The target is a DUF4258 domain-containing protein from Planctomycetia, and the sequence used here may cover only one domain of it. The binder is a nanobody (VHH).

Target sequence: MPWFEFFWTPEIEQHVAEHGVTVEQFEYVVMTSVAREFSHSNSQNTVAKGYDQTGRWLICVYEMIDTMTVLPVTAYEPTEE

Starting nanobody: QVQLVESGGGVVQPGRSLRLSCAASGFTSDNDLMGWYRQAPGKQRELVAYISLRSGETRYADSVKGRFTISRDNSKNTMYLQMNSLKPEDTAVYYCARIDFGGGAYYYWGQGTQVTVSS

Predicted starting complex, target first:
Amino acid sequence: MPWFEFFWTPEIEQHVAEHGVTVEQFEYVVMTSVAREFSHSNSQNTVAKGYDQTGRWLICVYEMIDTMTVLPVTAYEPTEE
Amino acid sequence: QVQLVESGGGVVQPGRSLRLSCAASGFTSDNDLMGWYRQAPGKQRELVAYISLRSGETRYADSVKGRFTISRDNSKNTMYLQMNSLKPEDTAVYYCARIDFGGGAYYYWGQGTQVTVSS
């Protein structure tokens, strides 16, 4: 049972899919990650890092609209050190 | 190049209304997300509302639901925020933002417009 509501739009779904990340993989990582960092770059995003259900290491970037609502922004699998 | 310009801020009494506008220019994609953020002194910038340019779907922060409405001009690159029943806690600099997914989910920001709600 998720503690977050995820607010997907077609733009965001298409964007993460171009990186090989499904809605389900994104949500799993955000809900199960123990490594969350607040970014102070061009945006005020939260970065969640973790393994998806298949064992892929993913970086999932999102914003919190409220205490329980997630706006997904981007996701990717790191390719190099 | 690309530009976002906010307007419509001002000083108003509690319970009154304001309408903010954001004129976008130089953007070539219609597959972006646009929204309004606000930042009060000493606080982090927070998302107020967003609108999908592709689907028209909107979302609001709980603190503004039922009072604020985000919308977009059908034939122009202008986004609006109608702010009704304003409260002192709505006092902030309001920023228009656009997320360019073609550019790797890069955020573009306007310069901000001040909204002050005080008696």

Residues are numbered sequentially along each chain, not by an antibody scheme. The site on the target comprised a helical stretch (P10, E11, I12, Q14, H15), strand residues (F7, E63, T69, L71, V73, T74) and loop residues (T9, N42 to N45, I65, D66). In the starting complex, the nanobody met this surface with its CDR loops and part of its framework. All structures and binding changes described here were computed, and none was measured experimentally. Each mutant was made from the best design up to that point, the current lead, and compared with it.

## Mutant 1: S55G

S55G, in CDR2, ranked about the same as the starting design. The binder's S55 had rested against target P10, whereas glycine, which has no side chain, only grazed target E11. The hydrogen bond from binder R54 to target Q14 was also lost, as was the packing of binder D62 against target D66. These contacts appeared to matter little in this background, and the starting design remained the current lead.

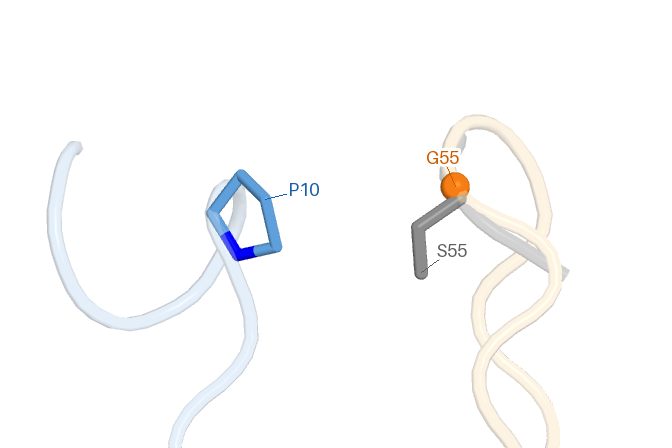
S55G beside target P10, with the old side chain in gray, the new residue in orange and the target in blue. Dashes in these pictures mark polar contacts in a single prediction; the description keeps to bonds found in a majority of the models.

## Mutant 2: N31R

The CDR1 mutation N31R left predicted binding essentially unchanged. Asparagine had lain against target E11, while the longer arginine reached target Q14 and formed a salt bridge with target E18. Binder S55 meanwhile lost its contact with target P10. The new charge pair brought no net benefit, perhaps because it only repaid the cost of desolvating and ordering a flexible side chain. The mutation was not kept.

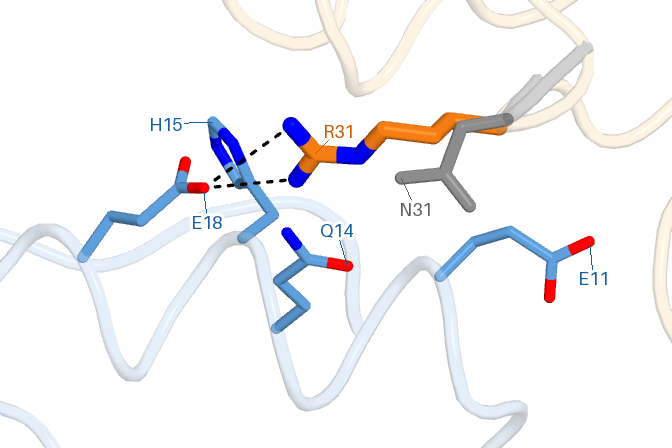
N31R with target residues E11, Q14, H15 and E18.

## Mutant 3: Y107Q

Y107Q, in CDR3, gave a far poorer predicted binder. The tyrosine had packed against target S43, E63 and V73 and hydrogen-bonded to N45 and E63, with a backbone hydrogen bond to target N42 as well. With glutamine, the nanobody could not be placed reliably on the target. Glutamine can form hydrogen bonds but lacks the reach and broad face of tyrosine, which probably made it a poor substitute. Y107 was retained.

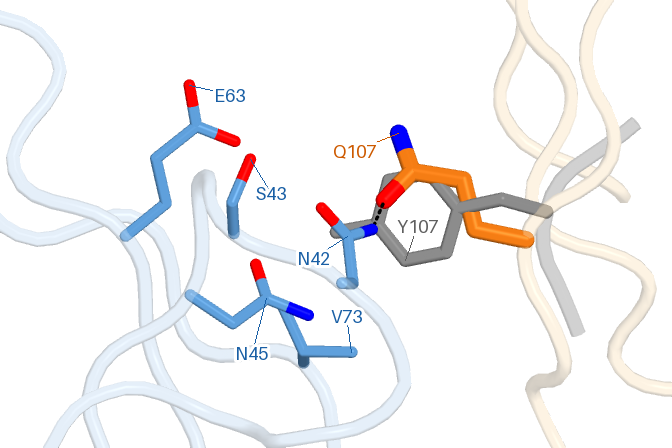
Y107Q among target residues N42, S43, N45, E63 and V73.

## Mutant 4: D32R

With D32R in CDR1, the nanobody was predicted to bind worse. D32 had made only marginal contact with target E11, and the mutant had no dependable binding pose. A positive charge near a glutamate might look favorable, but arginine is also much larger than aspartate, and its bulk may have outweighed any attraction. The mutation was discarded.

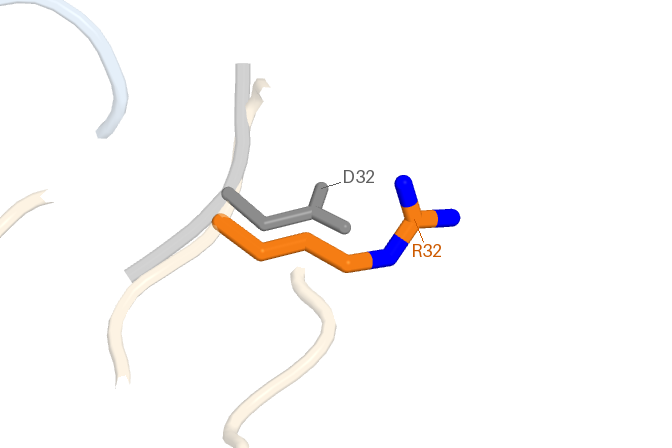
D32R on the binder, with no target residue close enough to be drawn.

## Mutant 5: L33F

L33F, at the next CDR1 position, was predicted to impair binding. The leucine had made a hydrophobic contact with target L71, and with phenylalanine the arrangement of the complex became uncertain. Both side chains are nonpolar, so the likelier problem was size or shape, since a rigid ring cannot always occupy the space of a branched aliphatic group. Leucine stayed.

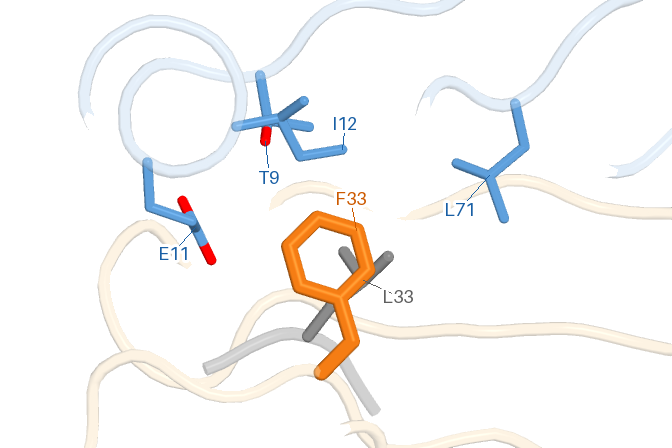
L33F near target residues T9, E11, I12 and L71.

## Mutant 6: F101I

The CDR3 mutant F101I ranked worse than the current lead. F101 had lain across E11, I12 and H15 of the target helix, while the isoleucine mutant yielded no trustworthy pose from which to read contacts. Isoleucine preserves hydrophobicity but is shorter and branches close to the backbone, so it probably could not cover the helix as the flat ring did. It was not carried forward.

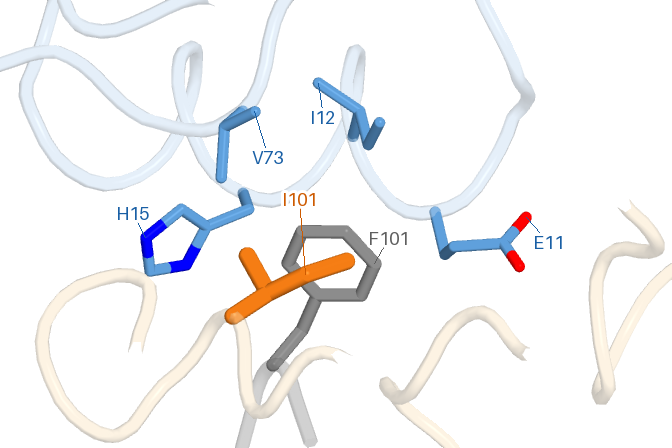
F101I with target residues E11, I12, H15 and V73.

## Mutant 7: S52R

S52R, in CDR2, was predicted to bind far worse. The serine had sat against target T9 and hydrogen-bonded to target E11, which also received backbone hydrogen bonds from binder L53 and R54. No convincing complex emerged with arginine. Although its charge complements E11, there was probably no room for it where the loop approached the target so closely. The current lead kept S52.

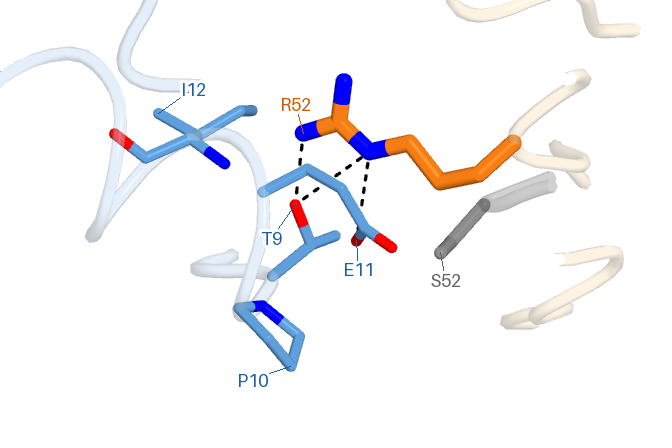
S52R beside target residues T9, P10, E11 and I12.

## Mutant 8: D32A

D32A, in CDR1, produced a better predicted binder. Alanine, like the aspartate before it, only brushed target E11, and the contacts that changed lay elsewhere. Binder framework residues Y37 and W109 gained packing against target Q44, while binder N31, A105 and Y107 lost their packing against target E11, H15 and S43, respectively.

These shifts did not clearly explain the gain. Removing a negative charge near E11 may have helped, and the poorer result with arginine suggested that small size also mattered. The D32A mutant became the current lead.

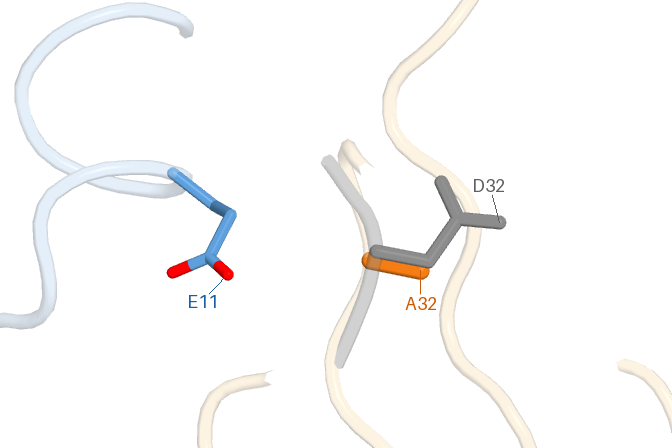
D32A next to target E11.

## Mutant 9: R59T

Adding R59T in CDR2 was predicted to improve binding. In the current lead, R59 had formed a salt bridge with target E5 and a hydrogen bond with target T69, besides packing against target F7 and I65. Threonine kept only the contacts with F7 and I65, and binder L33 came away from target L71.

The design therefore improved while losing polar contacts. One possible reading was that a compact, uncharged side chain suited this hydrophobic patch better than a long, charged one. R59T was carried forward together with D32A.

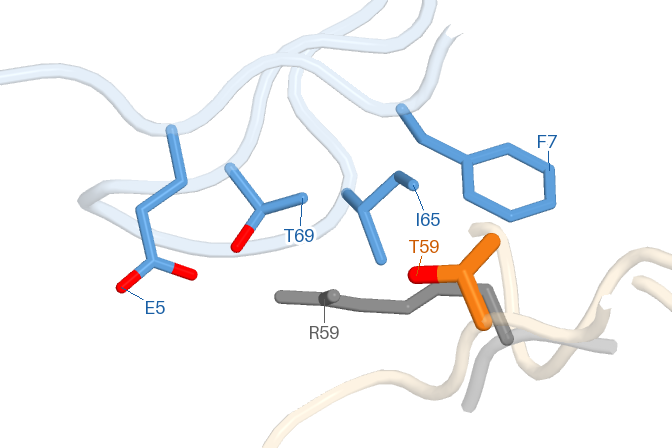
R59T with target residues E5, F7, I65 and T69.

## Mutant 10: L53F

The CDR2 mutant L53F was a poorer predicted binder than the current lead. Position 53 engaged target E11 through a backbone hydrogen bond, which survived the mutation. The ring added no contact of its own, and in CDR3 binder Y107 no longer packed against target E63. The larger residue may have shifted how the nanobody sat, though the local contacts gave no explanation. L53 was kept.

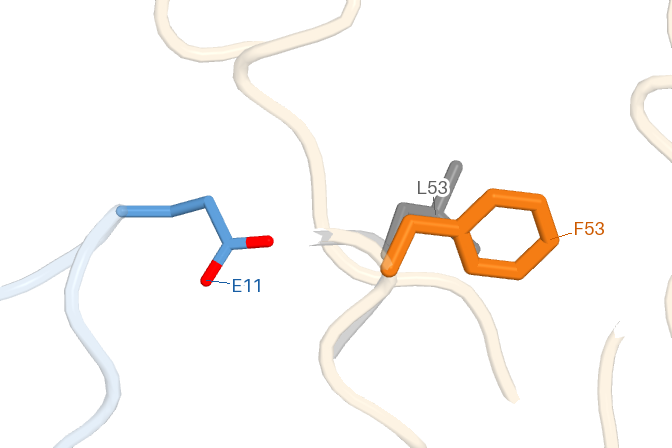
L53F beside target E11.

## Mutant 11: S55G

S55G, this time made on the design carrying D32A and R59T, ranked better. The serine's packing against target P10 gave way to glancing contact with P10 and E11. Binder Y107 regained its contact with target S43, and binder W109 moved from target Q44 to N42. Packing was also lost between binder Y37 and target Q44, and between binder R54 and target P10.

Glycine allows backbone conformations that other residues disfavor, which may have let CDR2 and the rest of the interface settle differently. The same mutation had been neutral in the starting design, so its effect appeared to depend on the surrounding sequence. It joined D32A and R59T in the current lead.

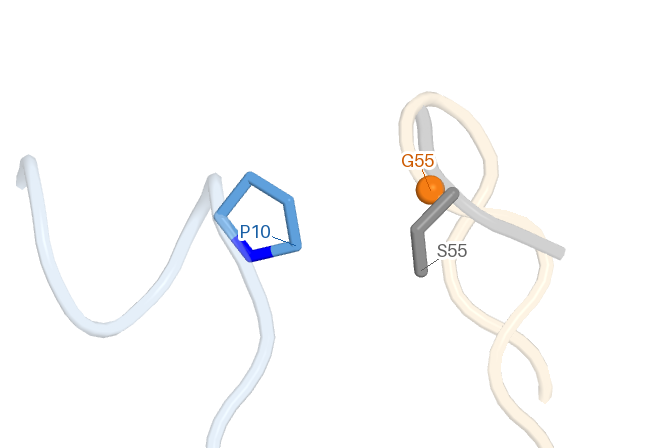
S55G next to target P10.

## Mutant 12: S52T

S52T, in CDR2, was predicted to impair binding severely. Serine had contacted target T9 and hydrogen-bonded to target E11, whereas the threonine mutant found no well-defined position on the target. Threonine keeps the hydroxyl and adds only a methyl group, so the result pointed to a very tight space, in agreement with S52R. The mutation was rejected.

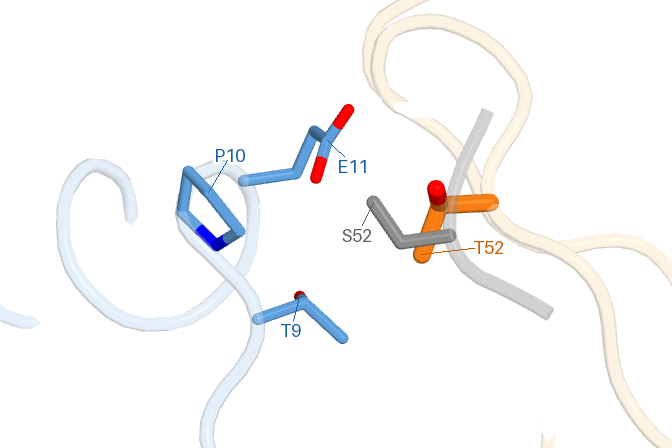
S52T with target residues T9, P10 and E11.

## Mutant 13: A32N

With A32N in CDR1, the design ranked far worse. Asparagine stayed at the fringe of target E11, as alanine had, but its neighbors changed their contacts. Binder N31 and L53 now packed against E11, while binder S52 lost its hydrogen bond to that glutamate and R54 lost its packing there. Binder Y107 also stopped packing against target E63.

Asparagine is neutral and about the size of aspartate, so charge removal alone seemed unlikely to explain the benefit of alanine. More plausibly, larger side chains here disturbed the loops that held E11. A32 was retained.

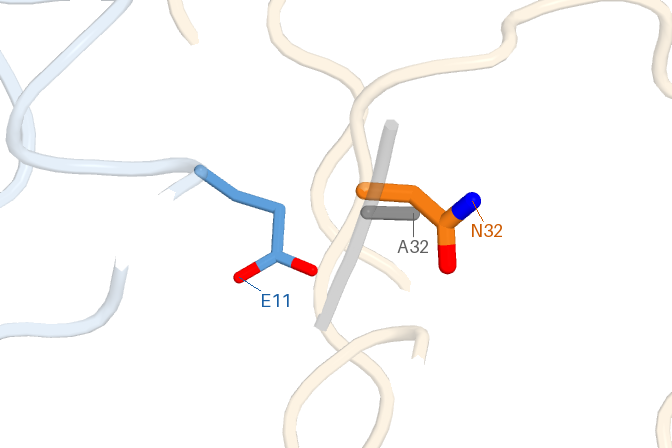
A32N beside target E11.

## Mutant 14: E57M

E57M, in CDR2, made no appreciable difference to predicted binding. The glutamate had leaned on target F7, and methionine kept that contact while extending to target T9 and P10. Neither the broader packing nor the loss of charge produced a net gain, which suggested a fairly tolerant position. The current lead was unchanged.

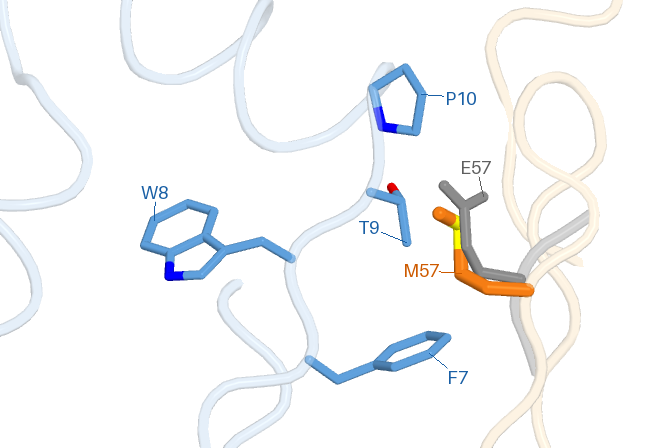
E57M alongside target residues F7, W8, T9 and P10.

## Mutant 15: F101G

The CDR3 mutation F101G made the nanobody a much poorer predicted binder. It removed the ring that had covered target E11, I12 and H15, and the complex could no longer be modelled with confidence. Glycine may also have loosened the loop. Together with F101I, this suggested that the target helix favored a large, flat side chain, and F101 stayed.

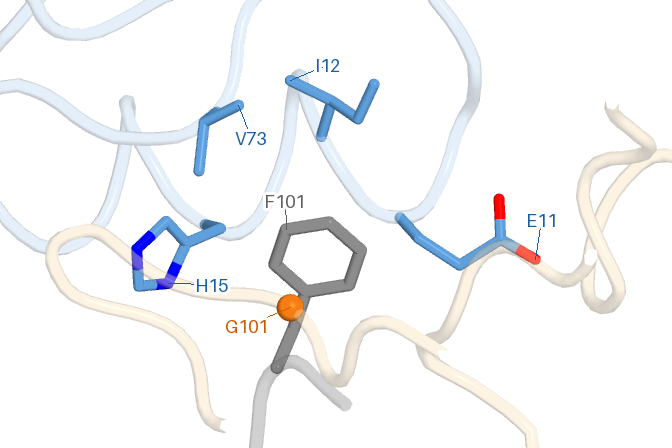
F101G laid onto the earlier design's pose, with target residues E11, I12, H15 and V73.

## Mutant 16: S29D

S29D, in CDR1, ranked about level with the current lead. Neither serine nor aspartate touched the target consistently, although binder L33 picked up a contact with target E11. The position apparently lay outside the interface, where an added charge had little effect. The mutation was not adopted.

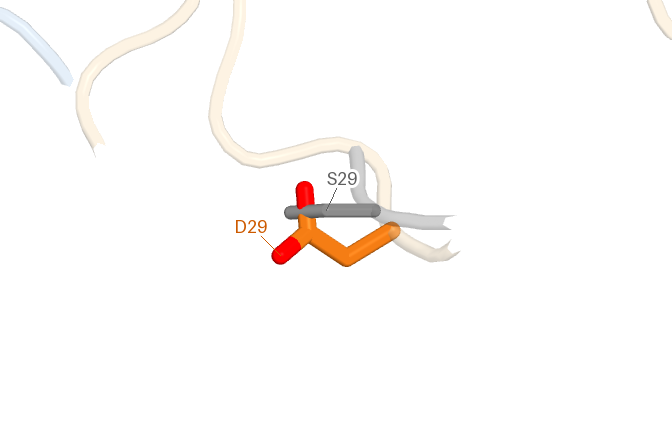
S29D on the binder, with no target residue near enough to be shown.

## Mutant 17: S52L

The nanobody carrying S52L in CDR2 was predicted to bind far worse. Leucine lacks the hydroxyl that had bonded to target E11 and adds bulk where serine had fitted against target T9. No reliable pose was obtained. Charged, polar and nonpolar replacements had now all fared badly, and as each was larger than serine, crowding was the simplest shared explanation. S52 was kept.

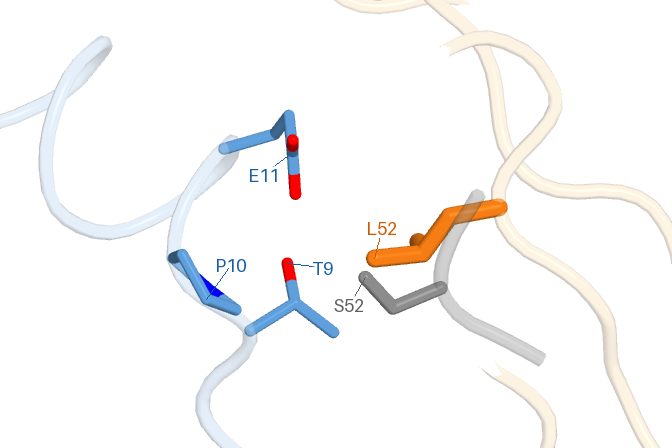
S52L near target residues T9, P10 and E11.

## Mutant 18: Y107L

Y107L, in CDR3, ranked far worse. In the current lead, the tyrosine had packed against target S43 and E63 and hydrogen-bonded to target N45, but with leucine the binding mode was unresolved. Leucine offers a nonpolar surface without a hydrogen-bonding group, whereas glutamine had offered polarity without a ring. The poor results for both suggested that this part of the target favored the combination found in tyrosine, which was retained.

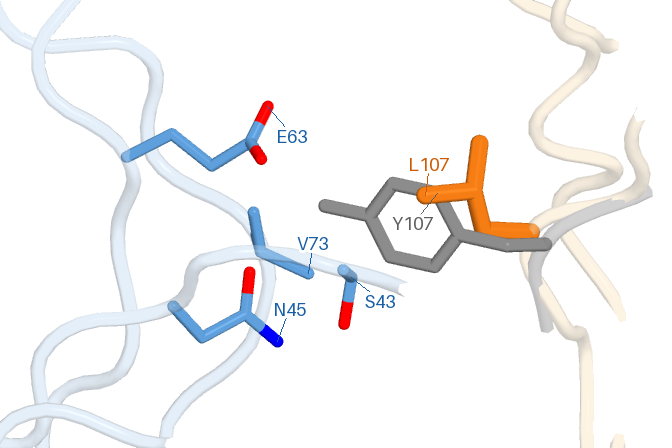
Y107L laid onto the earlier design's pose, with target residues S43, N45, E63 and V73.

## The final design

The best design overall was mutant 11, which carried D32A, S55G and R59T. It ranked far better than the starting nanobody, and its interface was predicted with moderate confidence.

Final nanobody: QVQLVESGGGVVQPGRSLRLSCAASGFTSDNALMGWYRQAPGKQRELVAYISLRGGETTYADSVKGRFTISRDNSKNTMYLQMNSLKPEDTAVYYCARIDFGGGAYYYWGQGTQVTVSS

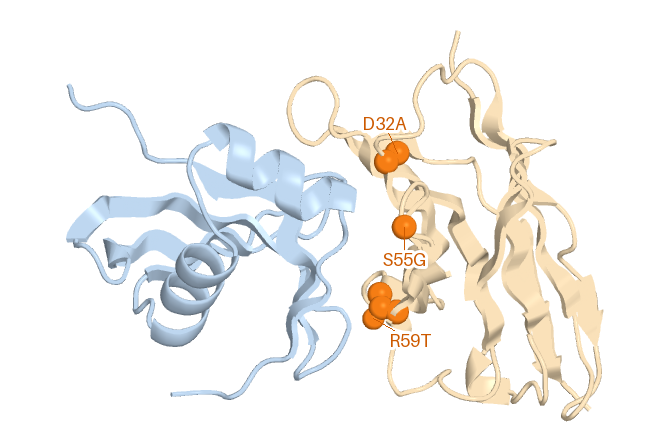
The whole final complex, with the target in pale blue, the binder in pale orange and the side chains that differ from the start as orange spheres.

## What the target wants from a binder

The predictions favored an interface carried by binder S52, F101 and Y107. At position 52 they favored serine, small enough to sit against target T9 and able to hydrogen-bond to target E11 alongside the backbone of binder L53 and R54. At 101 they favored an aromatic ring across target E11, I12 and H15. At 107 they favored tyrosine, which packed against target S43 and E63 and hydrogen-bonded to N45. Framework residues Y37 and L47 also contacted target E63 and I65, respectively, but were never varied.

Around this core, the predictions favored smaller binder residues: alanine at 32, threonine at 59 against target F7 and I65, and glycine at 55 once the other two were present. A new salt bridge from position 31, wider packing from 57 and an added charge at 29 brought no predicted gain. The changes to avoid were enlarging S52, replacing the ring of F101 or Y107, putting a larger polar or charged residue at 32, and exchanging leucine for phenylalanine at 33 or 53.